# A minibinder against a FeoA-like domain: the interface, mutation by mutation

The target is a ferrous iron transporter FeoA-like domain-containing protein from Bacillota: MDRKEITLDIAATQKEMTIIGVSGSQAQKTRMLQMGFTPGTRVRIIRRAPLADPLEIKVRGTRMVLRRDECRNIRVASAE

The starting design is a 66-residue minibinder: QNLSDEEKLRAYKAFVERVLPSYDKGSRNAERFVRAVEESMREAIKDPEVRRKADDLIRRLKEALQ

Computed backbone of the complex, before any changes:
């Protein structure tokens, strides 16, 4: 089934997404992968600060707060 | 996009209040939360008077999560 790829920063709140990959510098990619943002992992936006930065997300059963620029480097698609 | 720096600070305070109960003191995710808010406010809030209030918010947040 075709999935539209977007970046996590623009995903709808409370919509479960599947991580396709991470982008950015080598250091940024390594950091995100080490935090568990690996292909196939499910992720969801819980809430945004009113300026859309930072964002609270849920990944691998855990809540985290990320900057908007970090979320722009996380490629996602709708979960199936 | 017409938010004053005072309105931005109020919005950050609301976000912090909502998020804070989900984090354990001293956890790595608590540290990420504090840093993300601090860095975001530093970029968004320009008025020096409001920045001093934002710094006070961060100090209190760090105390709650130490």
């Amino acid at each position: 089934m075709d999935r539209k790829e977007i970046t996590l920063d623009i995903a709808a709140t409370q919509k479960e997404m599947t991580i396709i990959g991470v982008s950015g510098s080598q250091a940024q990619k390594t950091r995100m992968l080490q935090m568990g943002f690996t292909p196939g992992t499910r992720v969801r936006i819980i809430r945004r600060a009113p300026l859309a930065d930072p964002l609270e997300i849920k990944v691998r059963g855990t809540r985290m707060v990320l900057r908007r620029d970090e979320c722009r480097n996380i490629r996602v698609a709708s979960a199936e | 996009q017409n938010l004053s720096d005072e309105e931005k600070l109020r919005a950050y305070k609301a976000f912090v209040e909502r998020v804070l109960p989900s984090y354990d003191k001293g956890s790595r995710n608590a540290e990420r939360f504090v840093r993300a808010v601090e860095e975001s406010m530093r970029e968004a809030i320009k008025d020096p008077e409001v920045r001093r209030k934002a710094d006070d918010l961060i100090r209190r947040l760090k105390e709650a999560l130490q």

The site consists mostly of the target's strand residues R47–P50, D53–E56 and T62–L66, with L51 and R67 in loops and R31 and M35 in a helical region. It mixes nonpolar surface with charges of both signs, and the binder meets it with helix 1, helix 2 and the loop between them. All structures and binding outcomes here are computed predictions rather than measurements.

## Helix 1 and the loop against the target's strands

Trial 1 is F15L + A44N. The binder's F15, in helix 1, lies against the target's R47, R48, A49, P54 and V65, while A44 in helix 2 just grazes L51. Predicted affinity falls sharply, and the model cannot place the binder reliably. Leucine may be too small to replace the ring, but either mutation could be responsible.

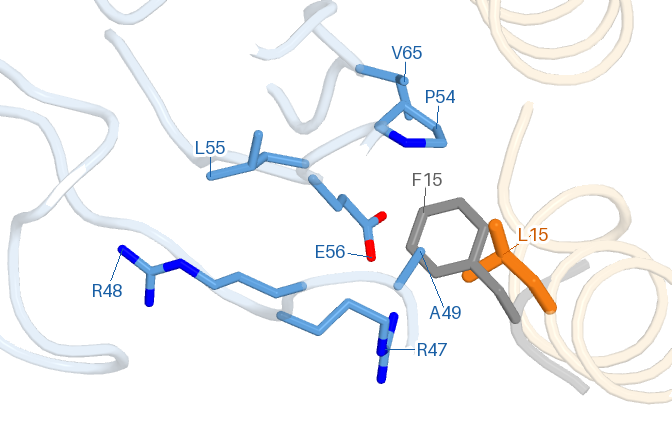
F15L beside R47, A49, P54 and V65, with the old side chain gray, the new one orange and target residues blue. In every panel, a dashed line is a polar contact in that particular model; the text follows the consensus of the predictions, so the two can differ.

Trial 2, F15Y, adds a hydroxyl to that same ring. The design ranks lower than the start. Tyrosine hydrogen-bonds to the target's E56 and touches R47, A49 and P50, but no longer R48, P54 or V65. Accommodating the hydroxyl probably draws the ring away from its nonpolar seat.

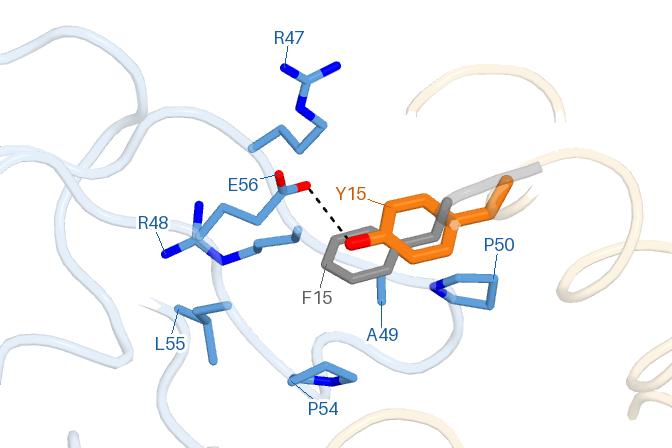
F15Y with target residues R47, A49, P50, P54 and E56.

Trial 3 is Y23M. This binder loop tyrosine rests against the target's R63 and M64 and hydrogen-bonds to E56 and the M64 backbone. The modelled interaction gets stronger, and Y23M is carried forward. Methionine only brushes R63, M64 and V65, but the binder's F15 now reaches E56 and its S22 reaches R63. A flexible side chain may let these neighbours settle better, making up for the lost hydrogen bonds.

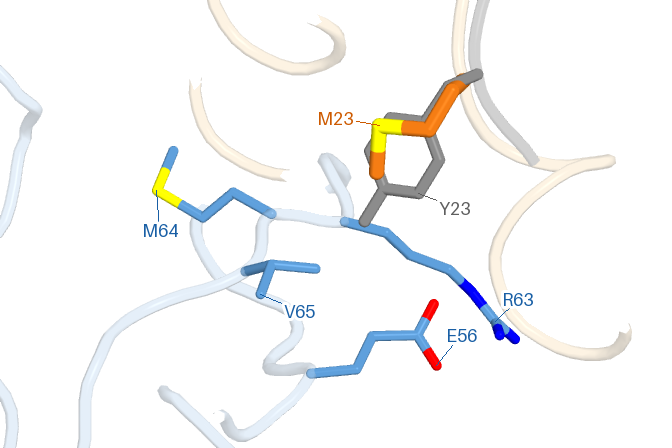
Y23M with target residues E56, R63, M64 and V65.

## The charged edges and the middle of helix 1

Trial 4 combines R18Y + E43V. The binder's R18 lies against the like-charged R47, and its E43, in helix 2, forms a salt bridge with R67 close to the acidic D53. The pair is far inferior by the score to the best design so far. Neither new residue keeps a steady contact, the binder shifts, and F15 leaves R47 and R48. Losing the salt bridge could contribute, though neither mutation is isolated.

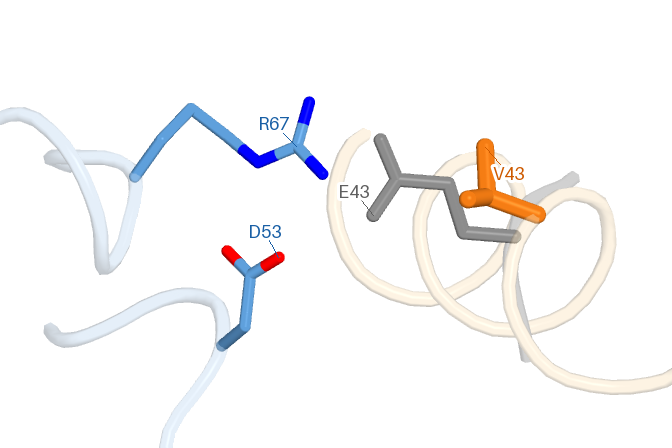
E43V with target residues D53 and R67.

In trial 5, F15S replaces the ring spanning the target's R47–A49, P54, E56 and V65. This is predicted to be very harmful, and no dependable binding mode emerges. A small polar serine presumably leaves most of that patch uncovered.

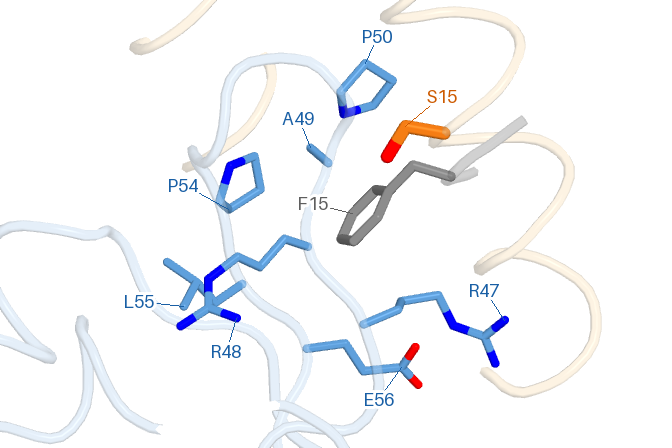
F15S with target residues R47–P50 and P54–E56.

Trial 6, S22N, changes a helix 1 serine that touches the target's R63. Predicted affinity stays about level, so serine remains. Asparagine keeps that contact and adds a hydrogen bond to E56. Such a bond may gain little over the bonds both groups could make with water.

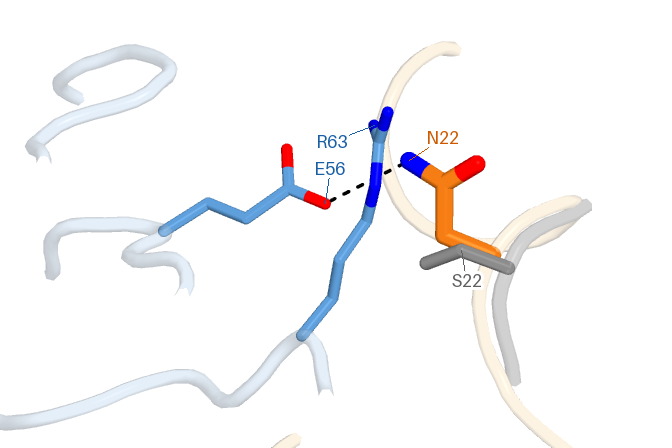
S22N with target residues E56 and R63.

Trial 7 is V19K, at a helix 1 valine that sits against the target's E56. The modelled interaction gets much weaker. Lysine does form a salt bridge with E56, but the binder's S22 loses R63 and its N29 loses M64. The long, charged side chain seems to cost more in nearby fit than the ion pair repays.

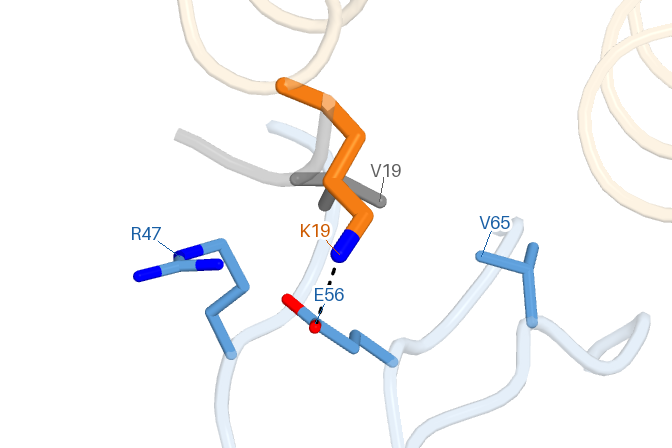
V19K with target residues R47, E56 and V65.

## Helix 2 and the facing side of helix 1

Trial 8 pairs R18V + S40V. The binder's R18 adjoins R47, and S40 in helix 2 hydrogen-bonds to both the side chain and backbone of the target's D53. The rank hardly moves, and neither mutation is kept. V18 still touches R47, and V40 meets D53, P54 and R67, while F15 loses E56 and V65. The serine's hydrogen bonds look dispensable, although gains and losses may be cancelling.

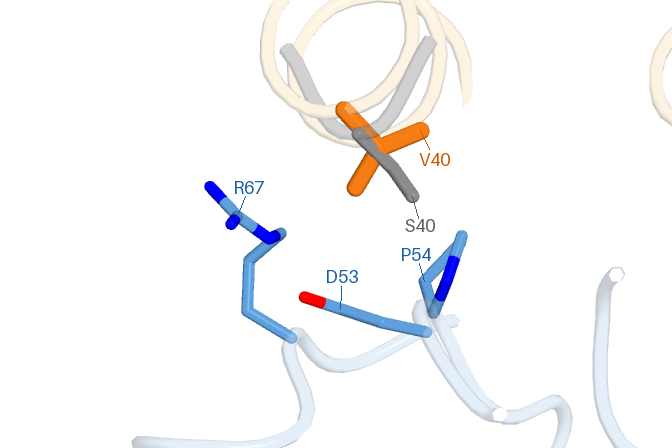
S40V with target residues D53, P54 and R67.

Trial 9, A36D, alters a helix 2 alanine tucked against the target's P54 and R67. Predicted affinity drops steeply. Aspartate keeps both contacts but comes close to the target's E70, and the binder loses its F15 contact with V65 and an S40 hydrogen bond to D53. Charge repulsion and the cost of stripping water from a carboxylate are plausible reasons.

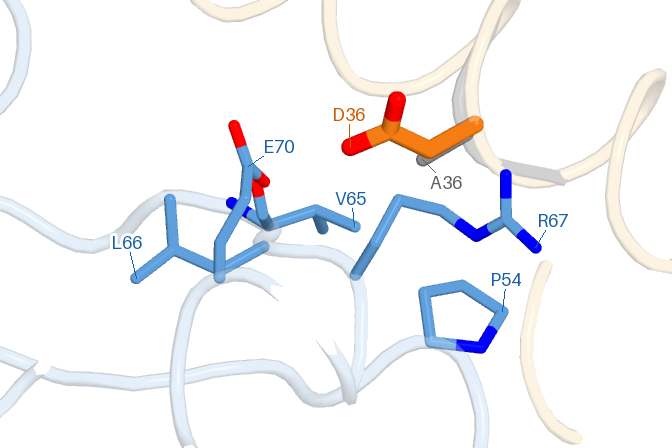
A36D with target residues P54, R67 and E70.

Trial 10 is R18D + V19Y, at helix 1 neighbours that contact the target's R47 and E56 respectively. The variant ranks far lower, with no trustworthy placement on the target. Aspartate could in principle complement R47, while tyrosine might crowd the space valine occupies, but their effects cannot be separated.

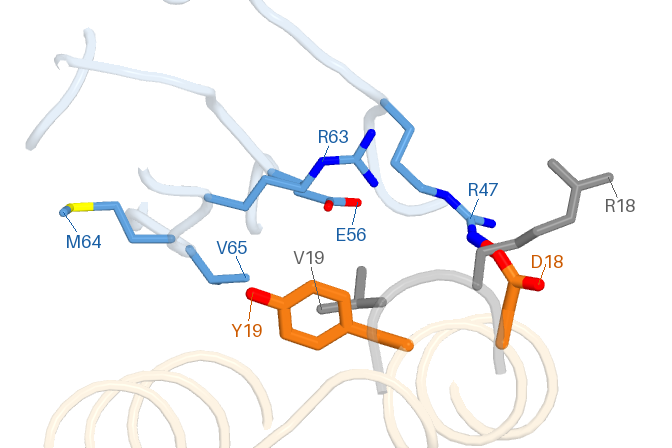
R18D + V19Y with target residues R47, E56 and R63–V65.

Trial 11, F15D, puts an acid in place of the ring that covers the target's A49, P54, V65 and their neighbours. The modelled interaction weakens drastically, leaving the binder's position uncertain. Although R47 and R48 are basic, this spot apparently needs broad nonpolar contact more than an opposite charge.

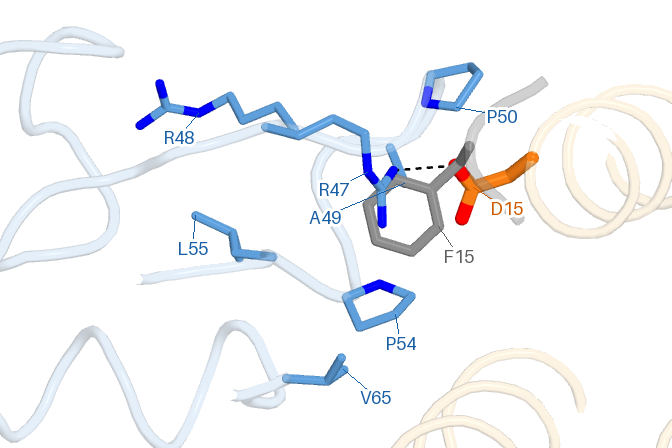
F15D with target residues R47–P50, P54 and V65.

Trial 12 makes V37R + A44W in helix 2, where the original residues only skim the target's P54 and L51 respectively. By the score it is greatly inferior, and the prediction settles on no convincing complex. Light contact need not mean spare room: either large side chain might disturb docking or the binder's own fold.

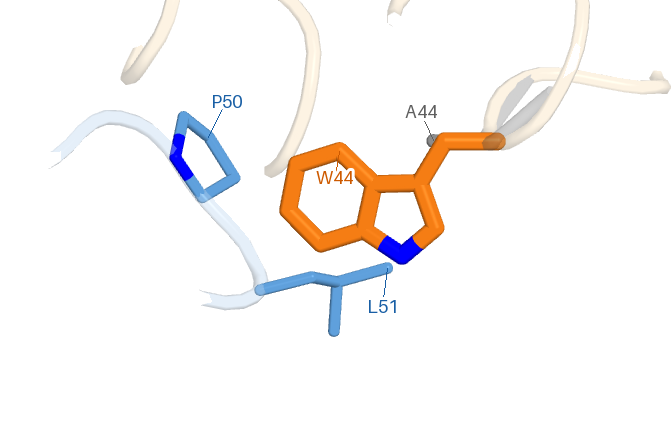
A44W, laid onto the earlier design's pose, with target residues P50 and L51.

Trial 13 is F15E + R32E. The binder's F15 covers the patch around P54, and R32 in helix 2 leans on the target's M35. Together they are predicted to do severe harm, and the binder finds no reliable position. The loss of the ring could be explanation enough, given F15S and F15D, so this says little about R32E.

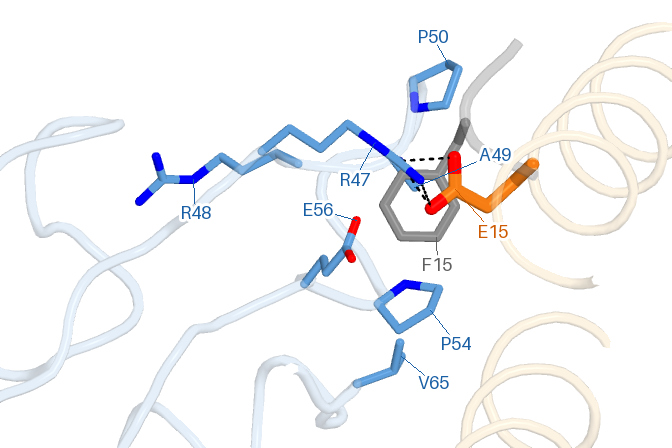
F15E with target residues R47–P50, P54, E56 and V65.

## The surface around the target's P50 and D53

Trial 14 is A11G + S40A. The binder's A11, in helix 1, touches the target's P50, and S40 hydrogen-bonds to D53. Predicted affinity rises, and both mutations join Y23M in the best design so far. G11 makes only faint contact with P50, A40 rests against D53 without hydrogen bonds, and F15 gains L55. Trimming these side chains may let the ring seat more fully, but neither mutation can be credited alone.

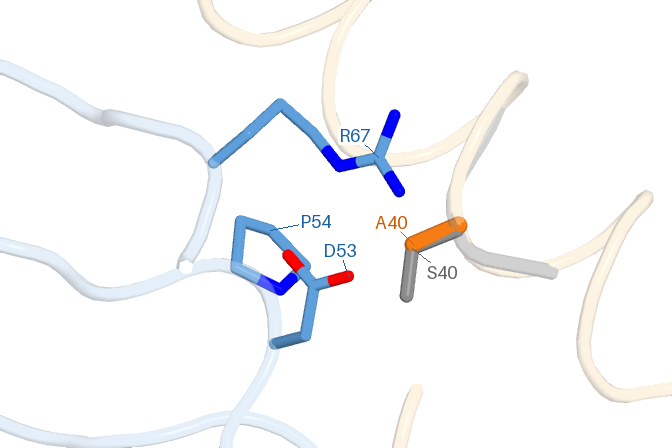
S40A with target residues D53, P54 and R67.

Trial 15 tries F15Q + A40V. The binder's F15 now spans R47–A49, P54–E56 and V65, and A40 touches D53. The design ranks much lower than the best design so far. Glutamine only grazes P54 and E56, valine meets D53, P54 and R67, and new contacts appear toward the binder's N-terminus. Since V40 was tolerated alongside R18V in trial 8, losing the ring is the likelier cause.

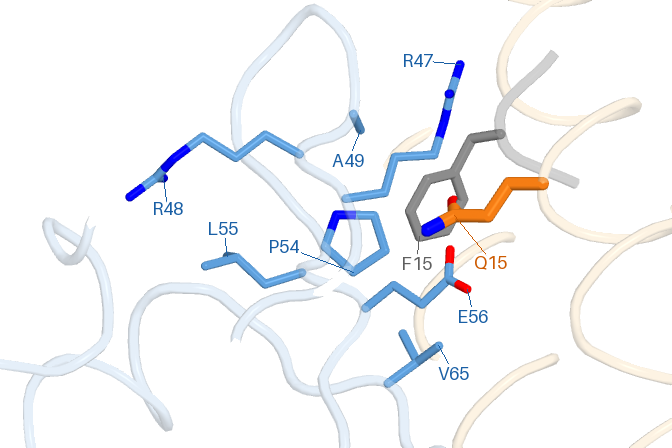
F15Q with target residues R47–A49, P54–E56 and V65.

## Contacts with the target's R63, V65 and R47

Trial 16 is S22Y + F33L. The binder's S22 touches R63, and F33 in helix 2 lies against V65. The pair is predicted to be harmless but no help, and is not kept. Each replacement keeps its partner, and the binder's N29 regains a hydrogen bond to the R63 backbone that it had in the starting design. Position 22 appears permissive, and leucine may be enough to cover V65.

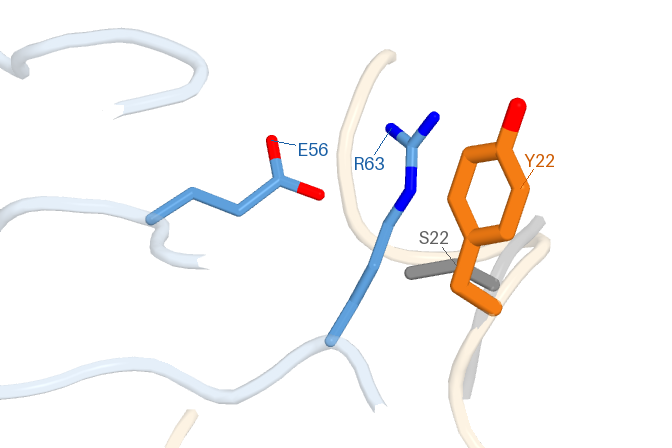
S22Y with target residues E56 and R63.

Trial 17, R18E, reverses the charge of the binder residue beside the target's R47. The modelled interaction is essentially unchanged, so arginine stays. Glutamate keeps the contact and makes a salt bridge with R47. If this edge is exposed to water, screening could explain why replacing repulsion with attraction matters so little.

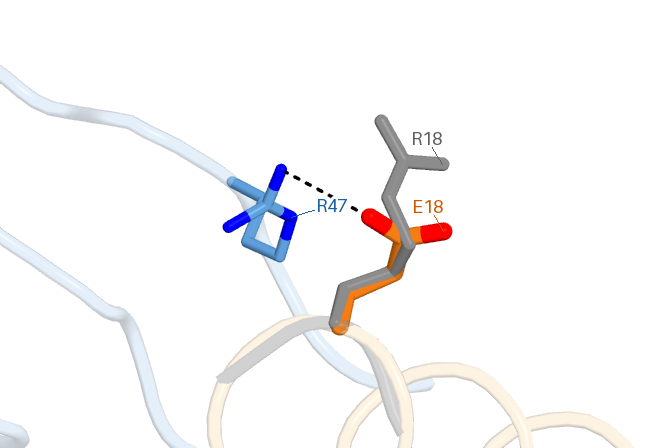
R18E with target residue R47.

Trial 18, R18V, removes the charge from that same neighbour of R47. It ranks about level with the best design so far and is not adopted. Valine still touches R47, while the binder's F15 loses L55 and S22 loses R63. With positive, negative and neutral residues faring alike, charge at position 18 seems to count for little.

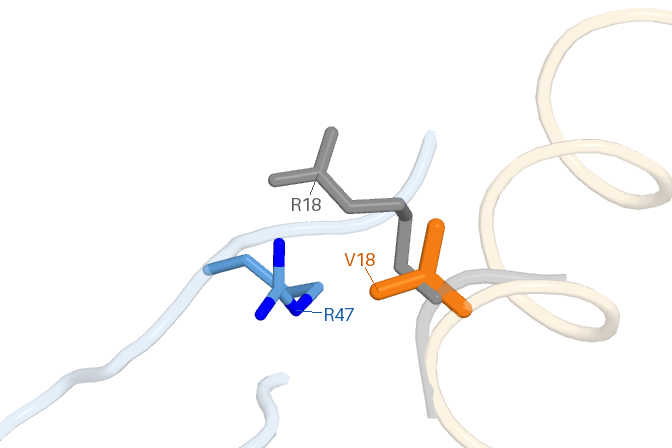
R18V with target residue R47.

## The whole interface

The best design overall comes from trial 14 and carries A11G + Y23M + S40A: QNLSDEEKLRGYKAFVERVLPSMDKGSRNAERFVRAVEEAMREAIKDPEVRRKADDLIRRLKEALQ

It ranks far higher than the start, and its interface is predicted with confidence.

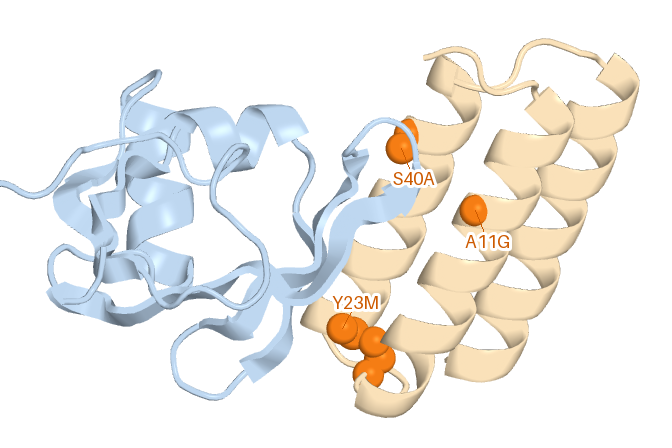
The final complex, with the target pale blue, the binder pale orange and side chains that differ from the start as orange spheres.

## What this target wants from a binder

Above all, the predictions favor phenylalanine at binder position 15, covering the target's R47–A49, P54–E56 and V65. Every variant replacing it ranks lower, even the one with tyrosine.

Around that ring they favor compact, uncharged side chains: V19 against E56, A36 against P54 and R67, and A40 against D53, the last in combination with G11. Methionine is preferred to tyrosine at 23. F33 covers V65, where leucine also appears acceptable, at least alongside S22Y.

In the final model, the binder's Y12 touches A49 and P50, N29 touches M64, R32 touches M35, and E39 and E43 form salt bridges with R67. None was tested alone, so their individual worth is unknown. Positions 18 and 22 accept varied chemistry, although the combinations R18Y + E43V and R18D + V19Y rank far lower.

The predictions argue against small or polar residues at 15, lysine at 19, aspartate at 36, and enlarging 37 and 44 together. New hydrogen bonds or salt bridges to E56 and R47 bring no predicted gain in these trials, so preserving the close fit around F15 looks like the better priority.